A nanobody against an AsnC family transcriptional regulator from Nitrosotalea

A tyrosine, the only one in the target sequence, sits in a loop beside a set of β-strands bearing both aliphatic and charged side chains. This surface is the site considered here, on an AsnC family transcriptional regulator from Nitrosotalea, possibly represented by a single domain. The binder is a 117-residue nanobody (VHH). Every structure and every statement about binding comes from computation, not from measurement.

Target sequence: MLQTSQLDRNVETTCVMINCESGSEGRIIDKIREIQGVKECVRTTGPYDILAIIESNTVELLKEIIENKIRKIQSVNATTTLVIATKF

Starting nanobody: EVQLVESGGGLVQPGGSLRLSCAASGGTISSGFIGWFRQAPGKEREFVAAIHLRLRVLAYADSVKGRFTISADNSKNTAYLQMNSLKPEDTAVYYCAKSSNGEFRDWGQGTLVTVSS

Residues are numbered sequentially along each chain, without an antibody numbering scheme. In the starting model, binder Phe33 of CDR1 rests on target Glu40, Val42, Leu51 and Ile53, while CDR2 reaches target Ile53 and Phe88. Framework Phe47 and CDR3 Gly102 form backbone hydrogen bonds with target Thr45 and Arg43, respectively. All mutations are in the binder, and each mutant is made from and compared with the template, the best design up to that point.

(1) The mutant combining Phe33 to Leu in CDR1 with Leu53 to Tyr and Arg56 to Lys in CDR2 is predicted to bind about as well as the template. Leu33 keeps target Glu40, Val42 and Ile53 but no longer reaches Leu51, and both new CDR2 side chains still lie against target Phe88. Preserving hydrophobicity and charge may explain the tolerance. The template is unchanged.

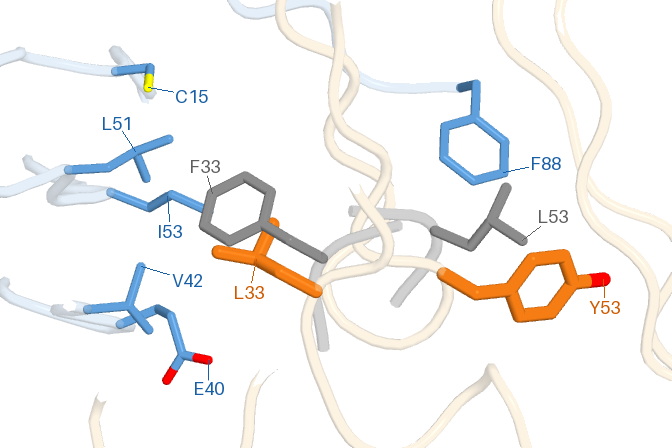
Phe33 to Leu and Leu53 to Tyr near target Val42, Leu51, Ile53 and Phe88, with old side chains gray, new ones orange and target residues blue. In every panel, a dashed line is a polar contact in that particular model; the description keeps to bonds found in a majority of the models.

(2) Applied together, Gly32 to Leu (CDR1), Leu53 to Met (CDR2) and Glu103 to Val (CDR3) strongly disfavor predicted binding. In the template, Gly32 grazes target Glu40, Leu53 contacts target Phe88, and Glu103 skims target Val42 and Arg43. The mutant cannot be placed reliably on the target, and no single mutation can be blamed.

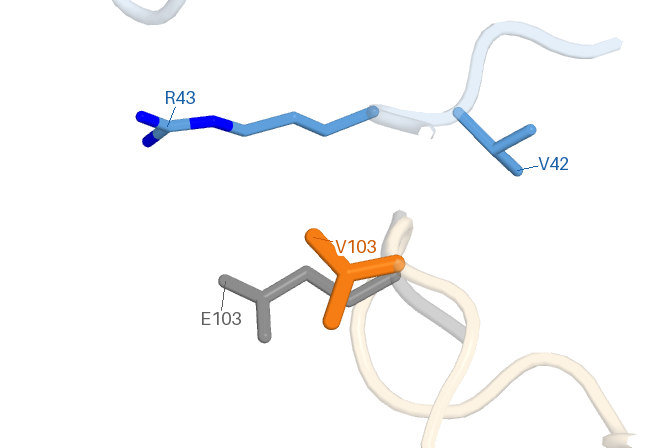
Glu103 to Val beside target Val42 and Arg43, with the mutant laid onto the template's pose.

(3) With Leu55 to Tyr in CDR2, predicted binding improves. Tyrosine retains the leucine's contacts with target Lys39 and Ile53. Elsewhere, binder Phe33 gains target Cys15 and binder Phe47 loses target Met17. An aromatic ring with a polar tip plausibly suits a spot where a hydrophobic side chain adjoins a charged one. This mutant becomes the template.

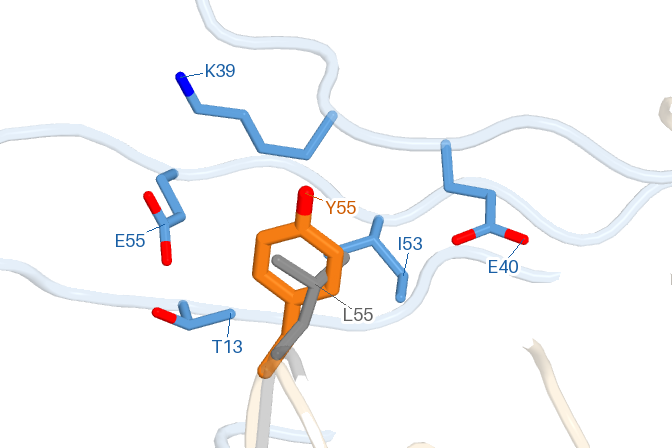
Leu55 to Tyr among target Thr13, Lys39, Glu40, Ile53 and Glu55.

(4) As for Val57 to Trp in CDR2, the binder is expected to bind far worse. Valine sits against Thr13 and Ile53 on the target's strands, whereas the tryptophan mutant has no dependable binding mode. The indole is probably too large for this space.

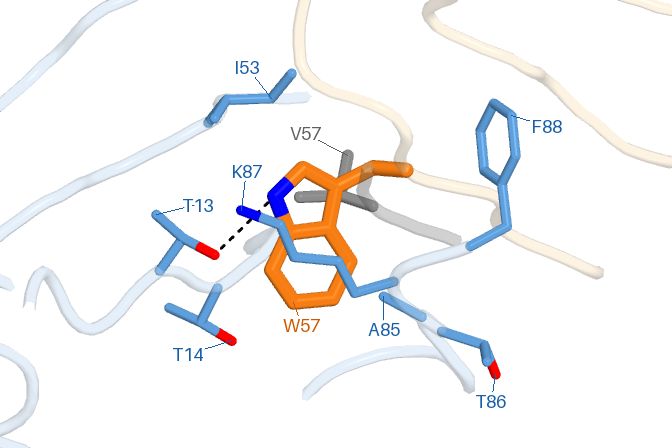
Val57 to Trp near target Thr13, Thr14, Ile53 and Phe88.

(5) The Glu103 to Arg mutant, in CDR3, is computed to be an equivalent binder to the template. Either side chain makes only glancing contact with target Val42 and Arg43. Indifference to a charge reversal suggests that this side chain contributes little, and Glu103 stays.

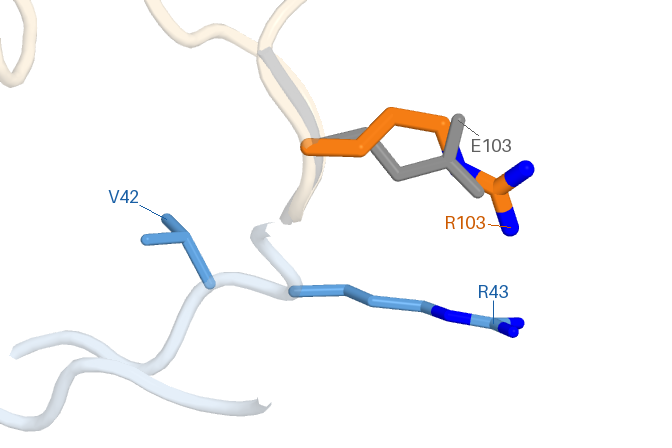
Glu103 to Arg beside target Val42 and Arg43.

(6) Applied to the template, Arg56 to Ile in CDR2 disfavors predicted binding. Arginine lies against target Phe88, with its positive charge near that of target Lys87. Isoleucine removes the like-charge pairing and keeps the Phe88 contact, so the contacts do not explain the loss.

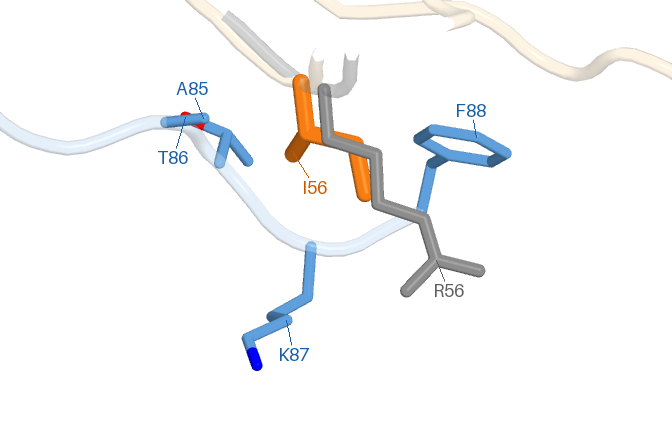
Arg56 to Ile near target Lys87 and Phe88.

(7) With Arg56 to Tyr, predicted binding deteriorates. Tyrosine also maintains contact with target Phe88 without placing a charge by target Lys87. Since lysine is tolerated within mutant 1, a long, flexible, basic side chain may be preferred here, for reasons the contacts leave unclear. Arg56 is retained.

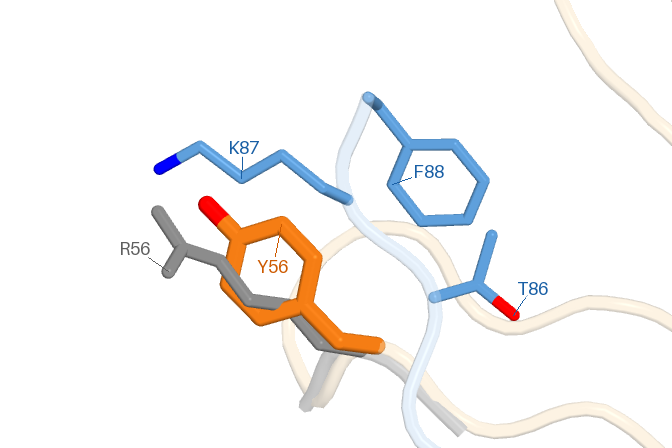
Arg56 to Tyr near target Thr86, Lys87 and Phe88.

(8) As for Ile51 to Tyr in CDR2, the binder is modelled to bind worse. Isoleucine touches target Phe88, but tyrosine makes no persistent contact with the target. The larger ring may be unable to adopt the same position.

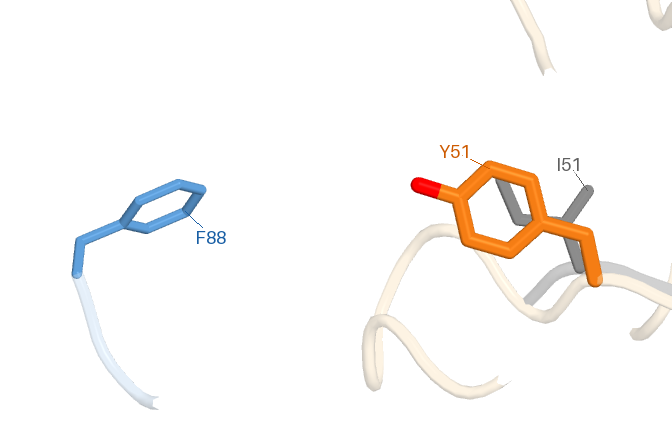
Ile51 to Tyr and target Phe88.

(9) The Phe104 to Leu mutant, in CDR3, is a weaker predicted binder than the template. Phenylalanine spans target Thr44 and Leu51; leucine keeps Thr44 and adds a backbone hydrogen bond with target Arg43, but loses Leu51. Binder Phe47 gives up its backbone bond with target Thr45 and its contact with target Leu51. New interactions of binder Phe47, Tyr55 and Lys65 with target Leu82, Lys39 and Val83, respectively, apparently do not compensate.

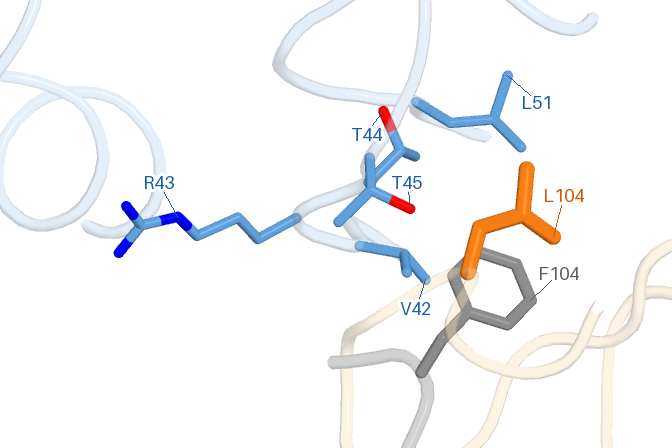
Phe104 to Leu near target Arg43, Thr44, Thr45 and Leu51.

(10) Applied to the template, Phe33 to Lys in CDR1 strongly disfavors predicted binding. The phenyl ring covers target Cys15, Val42, Leu51 and Ile53, and with lysine the complex is no longer modelled with confidence. Burying a charge on this nonpolar patch is probably costly, whereas the uncharged leucine of mutant 1 is accommodated.

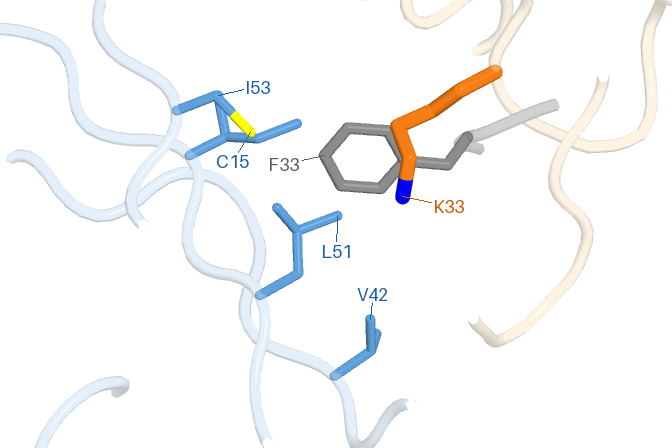
Phe33 to Lys over target Cys15, Val42, Leu51 and Ile53.

(11) With Gly102 to Thr in CDR3, predicted binding improves. Threonine preserves the backbone hydrogen bond with target Arg43 and adds contacts with Ile29 and Arg33 on a target helix. Binder Tyr55 also gains target Glu40, while binder Phe104 loses target Thr44. A small branched side chain seems to fill space that glycine leaves empty. This mutant becomes the template.

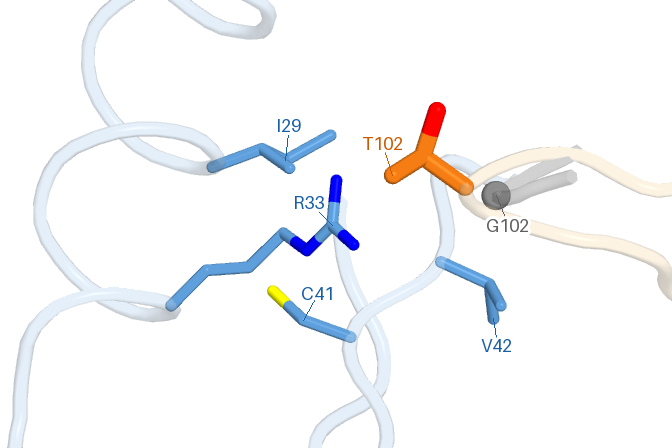
Gly102 to Thr near target Ile29, Arg33, Cys41 and Val42.

(12) As for His52 to Asn, Arg54 to Lys and Ala59 to Pro, all in CDR2, the binder is expected to bind better. Asn52 keeps the histidine's hydrogen bond to target Glu40 and its contact with target Ile53, though it no longer packs against Glu40. Position 54 has no lasting target contact with either residue. Pro59 settles against target Cys15, Met17 and Leu82, which alanine only brushes. Binder Tyr55 and Val57 gain target Thr13 and Thr14, respectively, and binder Phe104 exchanges target Leu51 for Val42. Closer nonpolar packing is a plausible cause, but the mutations are not tested separately. All three enter the template.

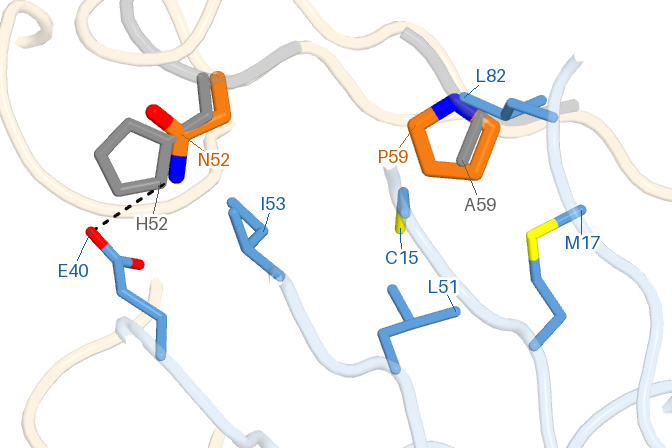
His52 to Asn and Ala59 to Pro with target Cys15, Met17, Glu40, Ile53 and Leu82.

(13) The Asn101 to Asp mutant, in CDR3, is an equivalent predicted binder to the template. Asparagine lightly touches target Arg33 and Cys41, and aspartate forms a salt bridge with that arginine. The cost of desolvating the charges may offset their attraction. Asn101 stays.

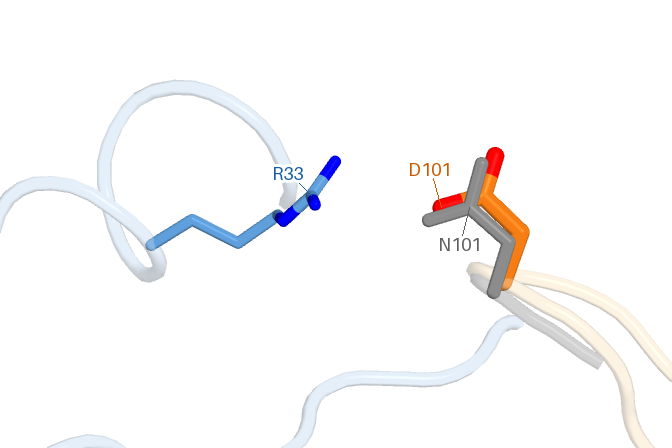
Asn101 to Asp and target Arg33.

(14) Applied to the present template, Phe104 to Leu strongly disfavors predicted binding. Phenylalanine now rests on target Val42, whereas leucine contacts target Thr44 instead. The backbone hydrogen bond from binder Arg45 to target Thr45 disappears, as do the contacts of binder Tyr55 and Val57 with target Thr13 and Thr14. Together with mutant 9, this suggests that the ring helps seat the wider interface.

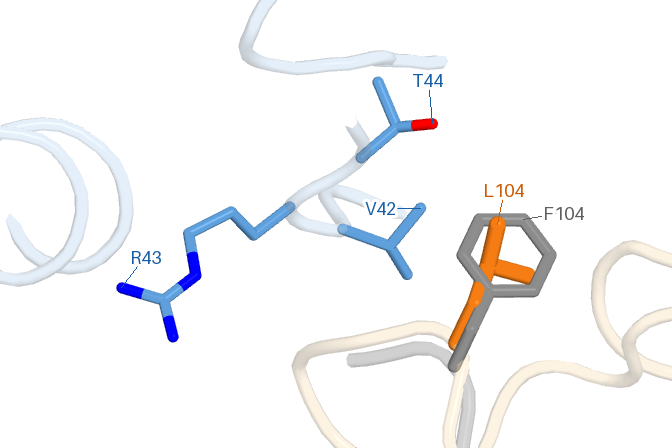
Phe104 to Leu near target Val42, Arg43 and Thr44.

(15) With Pro59 to Asn in CDR2, predicted binding deteriorates sharply. Asparagine hydrogen-bonds to the backbone of target Cys15 and contacts target Cys15, Met17 and Ala85, but loses Leu82. Binder Thr102 leaves target Ile29 and Arg33, and binder Phe47 leaves target Leu51, despite new contacts from binder Phe47, Val57 and Asn101. A polar amide appears to be a poor substitute for a compact nonpolar ring here.

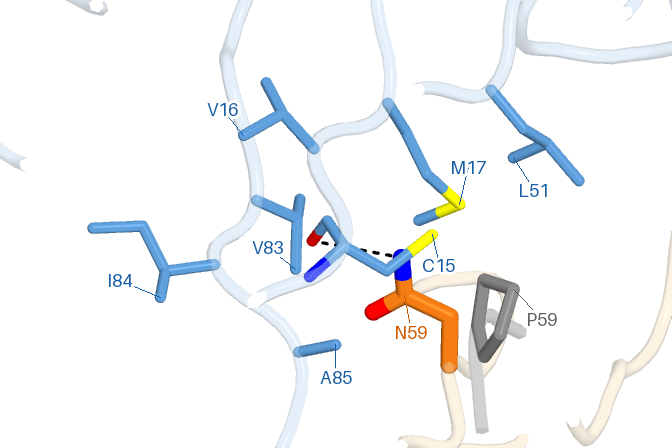
Pro59 to Asn near target Cys15, Met17 and Ala85.

(16) As for Phe33 to Leu in CDR1 with Tyr55 to Ser and Val57 to Thr in CDR2, the binder is computed to bind far worse. Leu33 only skims the target Val42, Leu51 and Ile53 patch that phenylalanine covers. Ser55 just reaches target Glu55, abandoning Thr13, Lys39, Glu40 and Ile53, and Thr57 keeps target Ile53 but loses Thr14 and Cys15. The binder shifts, breaking both backbone bonds with target Thr45. The combined loss of nonpolar surface is a likely cause, although individual shares are unknown.

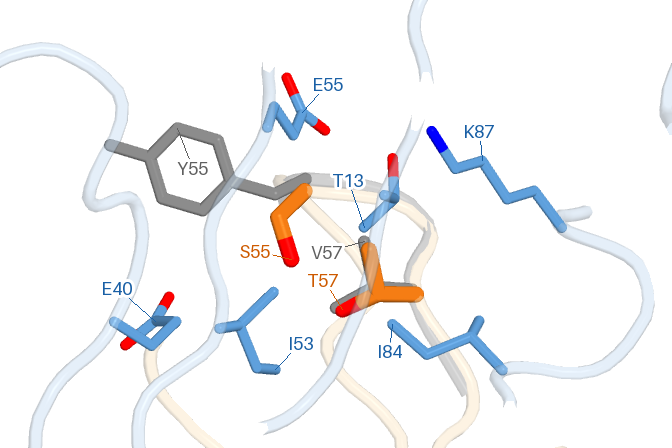
Val57 to Thr and Tyr55 to Ser near target Thr13, Glu40, Ile53 and Glu55, with the template binder laid onto the new pose.

(17) The Pro59 to Tyr mutant is a much weaker predicted binder than the template. Tyrosine keeps target Met17 and Leu82 and trades target Cys15 for Leu51. Binder Phe47 loses Leu51, and binder Arg45 and Phe47 both lose their backbone bonds with target Thr45. The bulky ring probably displaces the neighboring framework, so with mutant 15 this points to a need for both small size and nonpolar character.

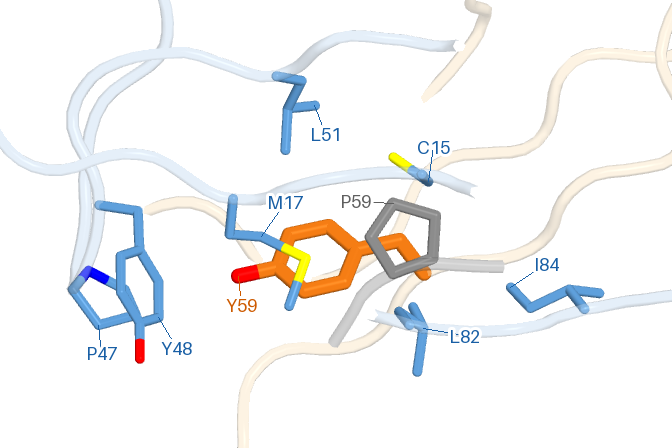
Pro59 to Tyr among target Cys15, Met17, Leu51 and Leu82.

(18) Applied together, Phe33 to Arg in CDR1 with Asn101 to Glu and Thr102 to Met in CDR3 strongly disfavor predicted binding. In the template, Phe33 covers target Val42, Leu51 and Ile53, Asn101 grazes target Arg33 and Cys41, and Thr102 meets target Ile29, Arg33 and Arg43. No trustworthy arrangement emerges for the mutant. A charge at binder position 33 is suspect, given mutant 10, but the other mutations may contribute.

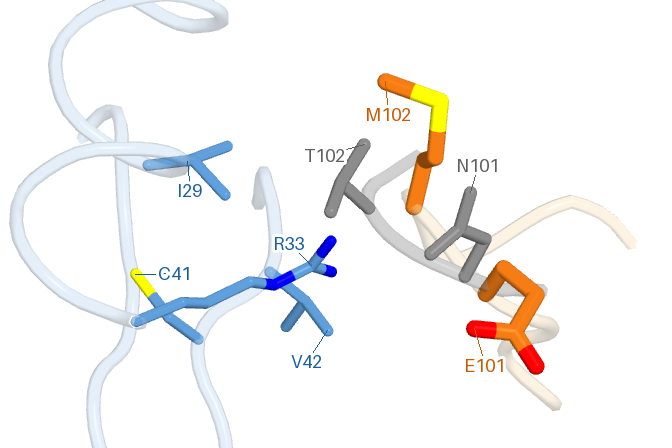
Thr102 to Met and Asn101 to Glu near target Ile29, Arg33, Cys41 and Val42.

The best design overall is mutant 12, which carries His52 to Asn, Arg54 to Lys, Leu55 to Tyr, Ala59 to Pro and Gly102 to Thr. It is predicted to bind far better than the starting nanobody, and its interface is modelled with confidence.

Final nanobody: EVQLVESGGGLVQPGGSLRLSCAASGGTISSGFIGWFRQAPGKEREFVAAINLKYRVLPYADSVKGRFTISADNSKNTAYLQMNSLKPEDTAVYYCAKSSNTEFRDWGQGTLVTVSS

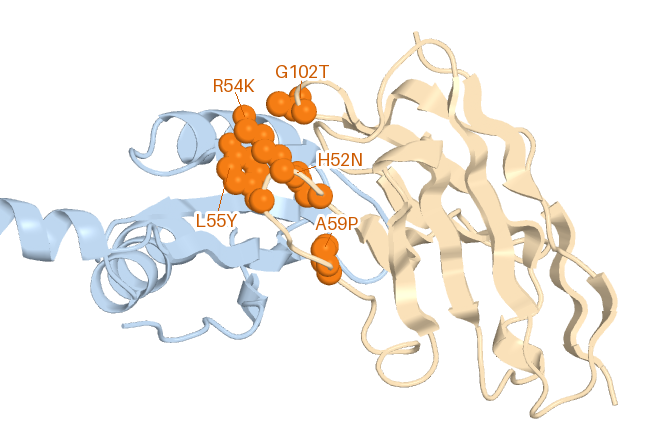
The final complex, with the target pale blue, the binder pale orange and side chains that differ from the start as orange spheres.

The predictions favor a binder that covers the target's strands with closely fitted nonpolar side chains. Binder position 33 calls for a hydrophobic residue, best supported as phenylalanine, over target Val42, Leu51 and Ile53, and position 104 favors phenylalanine over leucine beside target Val42. Position 57 suits valine at target Thr14, Cys15 and Ile53, and position 59 suits the compact proline at target Cys15, Met17 and Leu82. Toward the edges, the models favor tyrosine at 55, between target Ile53 and its charged neighbors, and threonine at 102, against the target helix.

Hydrogen bonds frame this packing. Binder Arg45 and Phe47 make backbone bonds with target Thr45, Thr102 does so with target Arg43, Asn52 bonds to target Glu40, and framework Tyr60 and Asp62 engage target Tyr48. The predictions argue against a positive charge at binder position 33, large aromatics at 51, 57 or 59, asparagine at 59, isoleucine or tyrosine at 56, and shrinking 33 and 55 together with a more polar 57. Changing charge at 101 or 103 brings no predicted gain, even when it creates a salt bridge.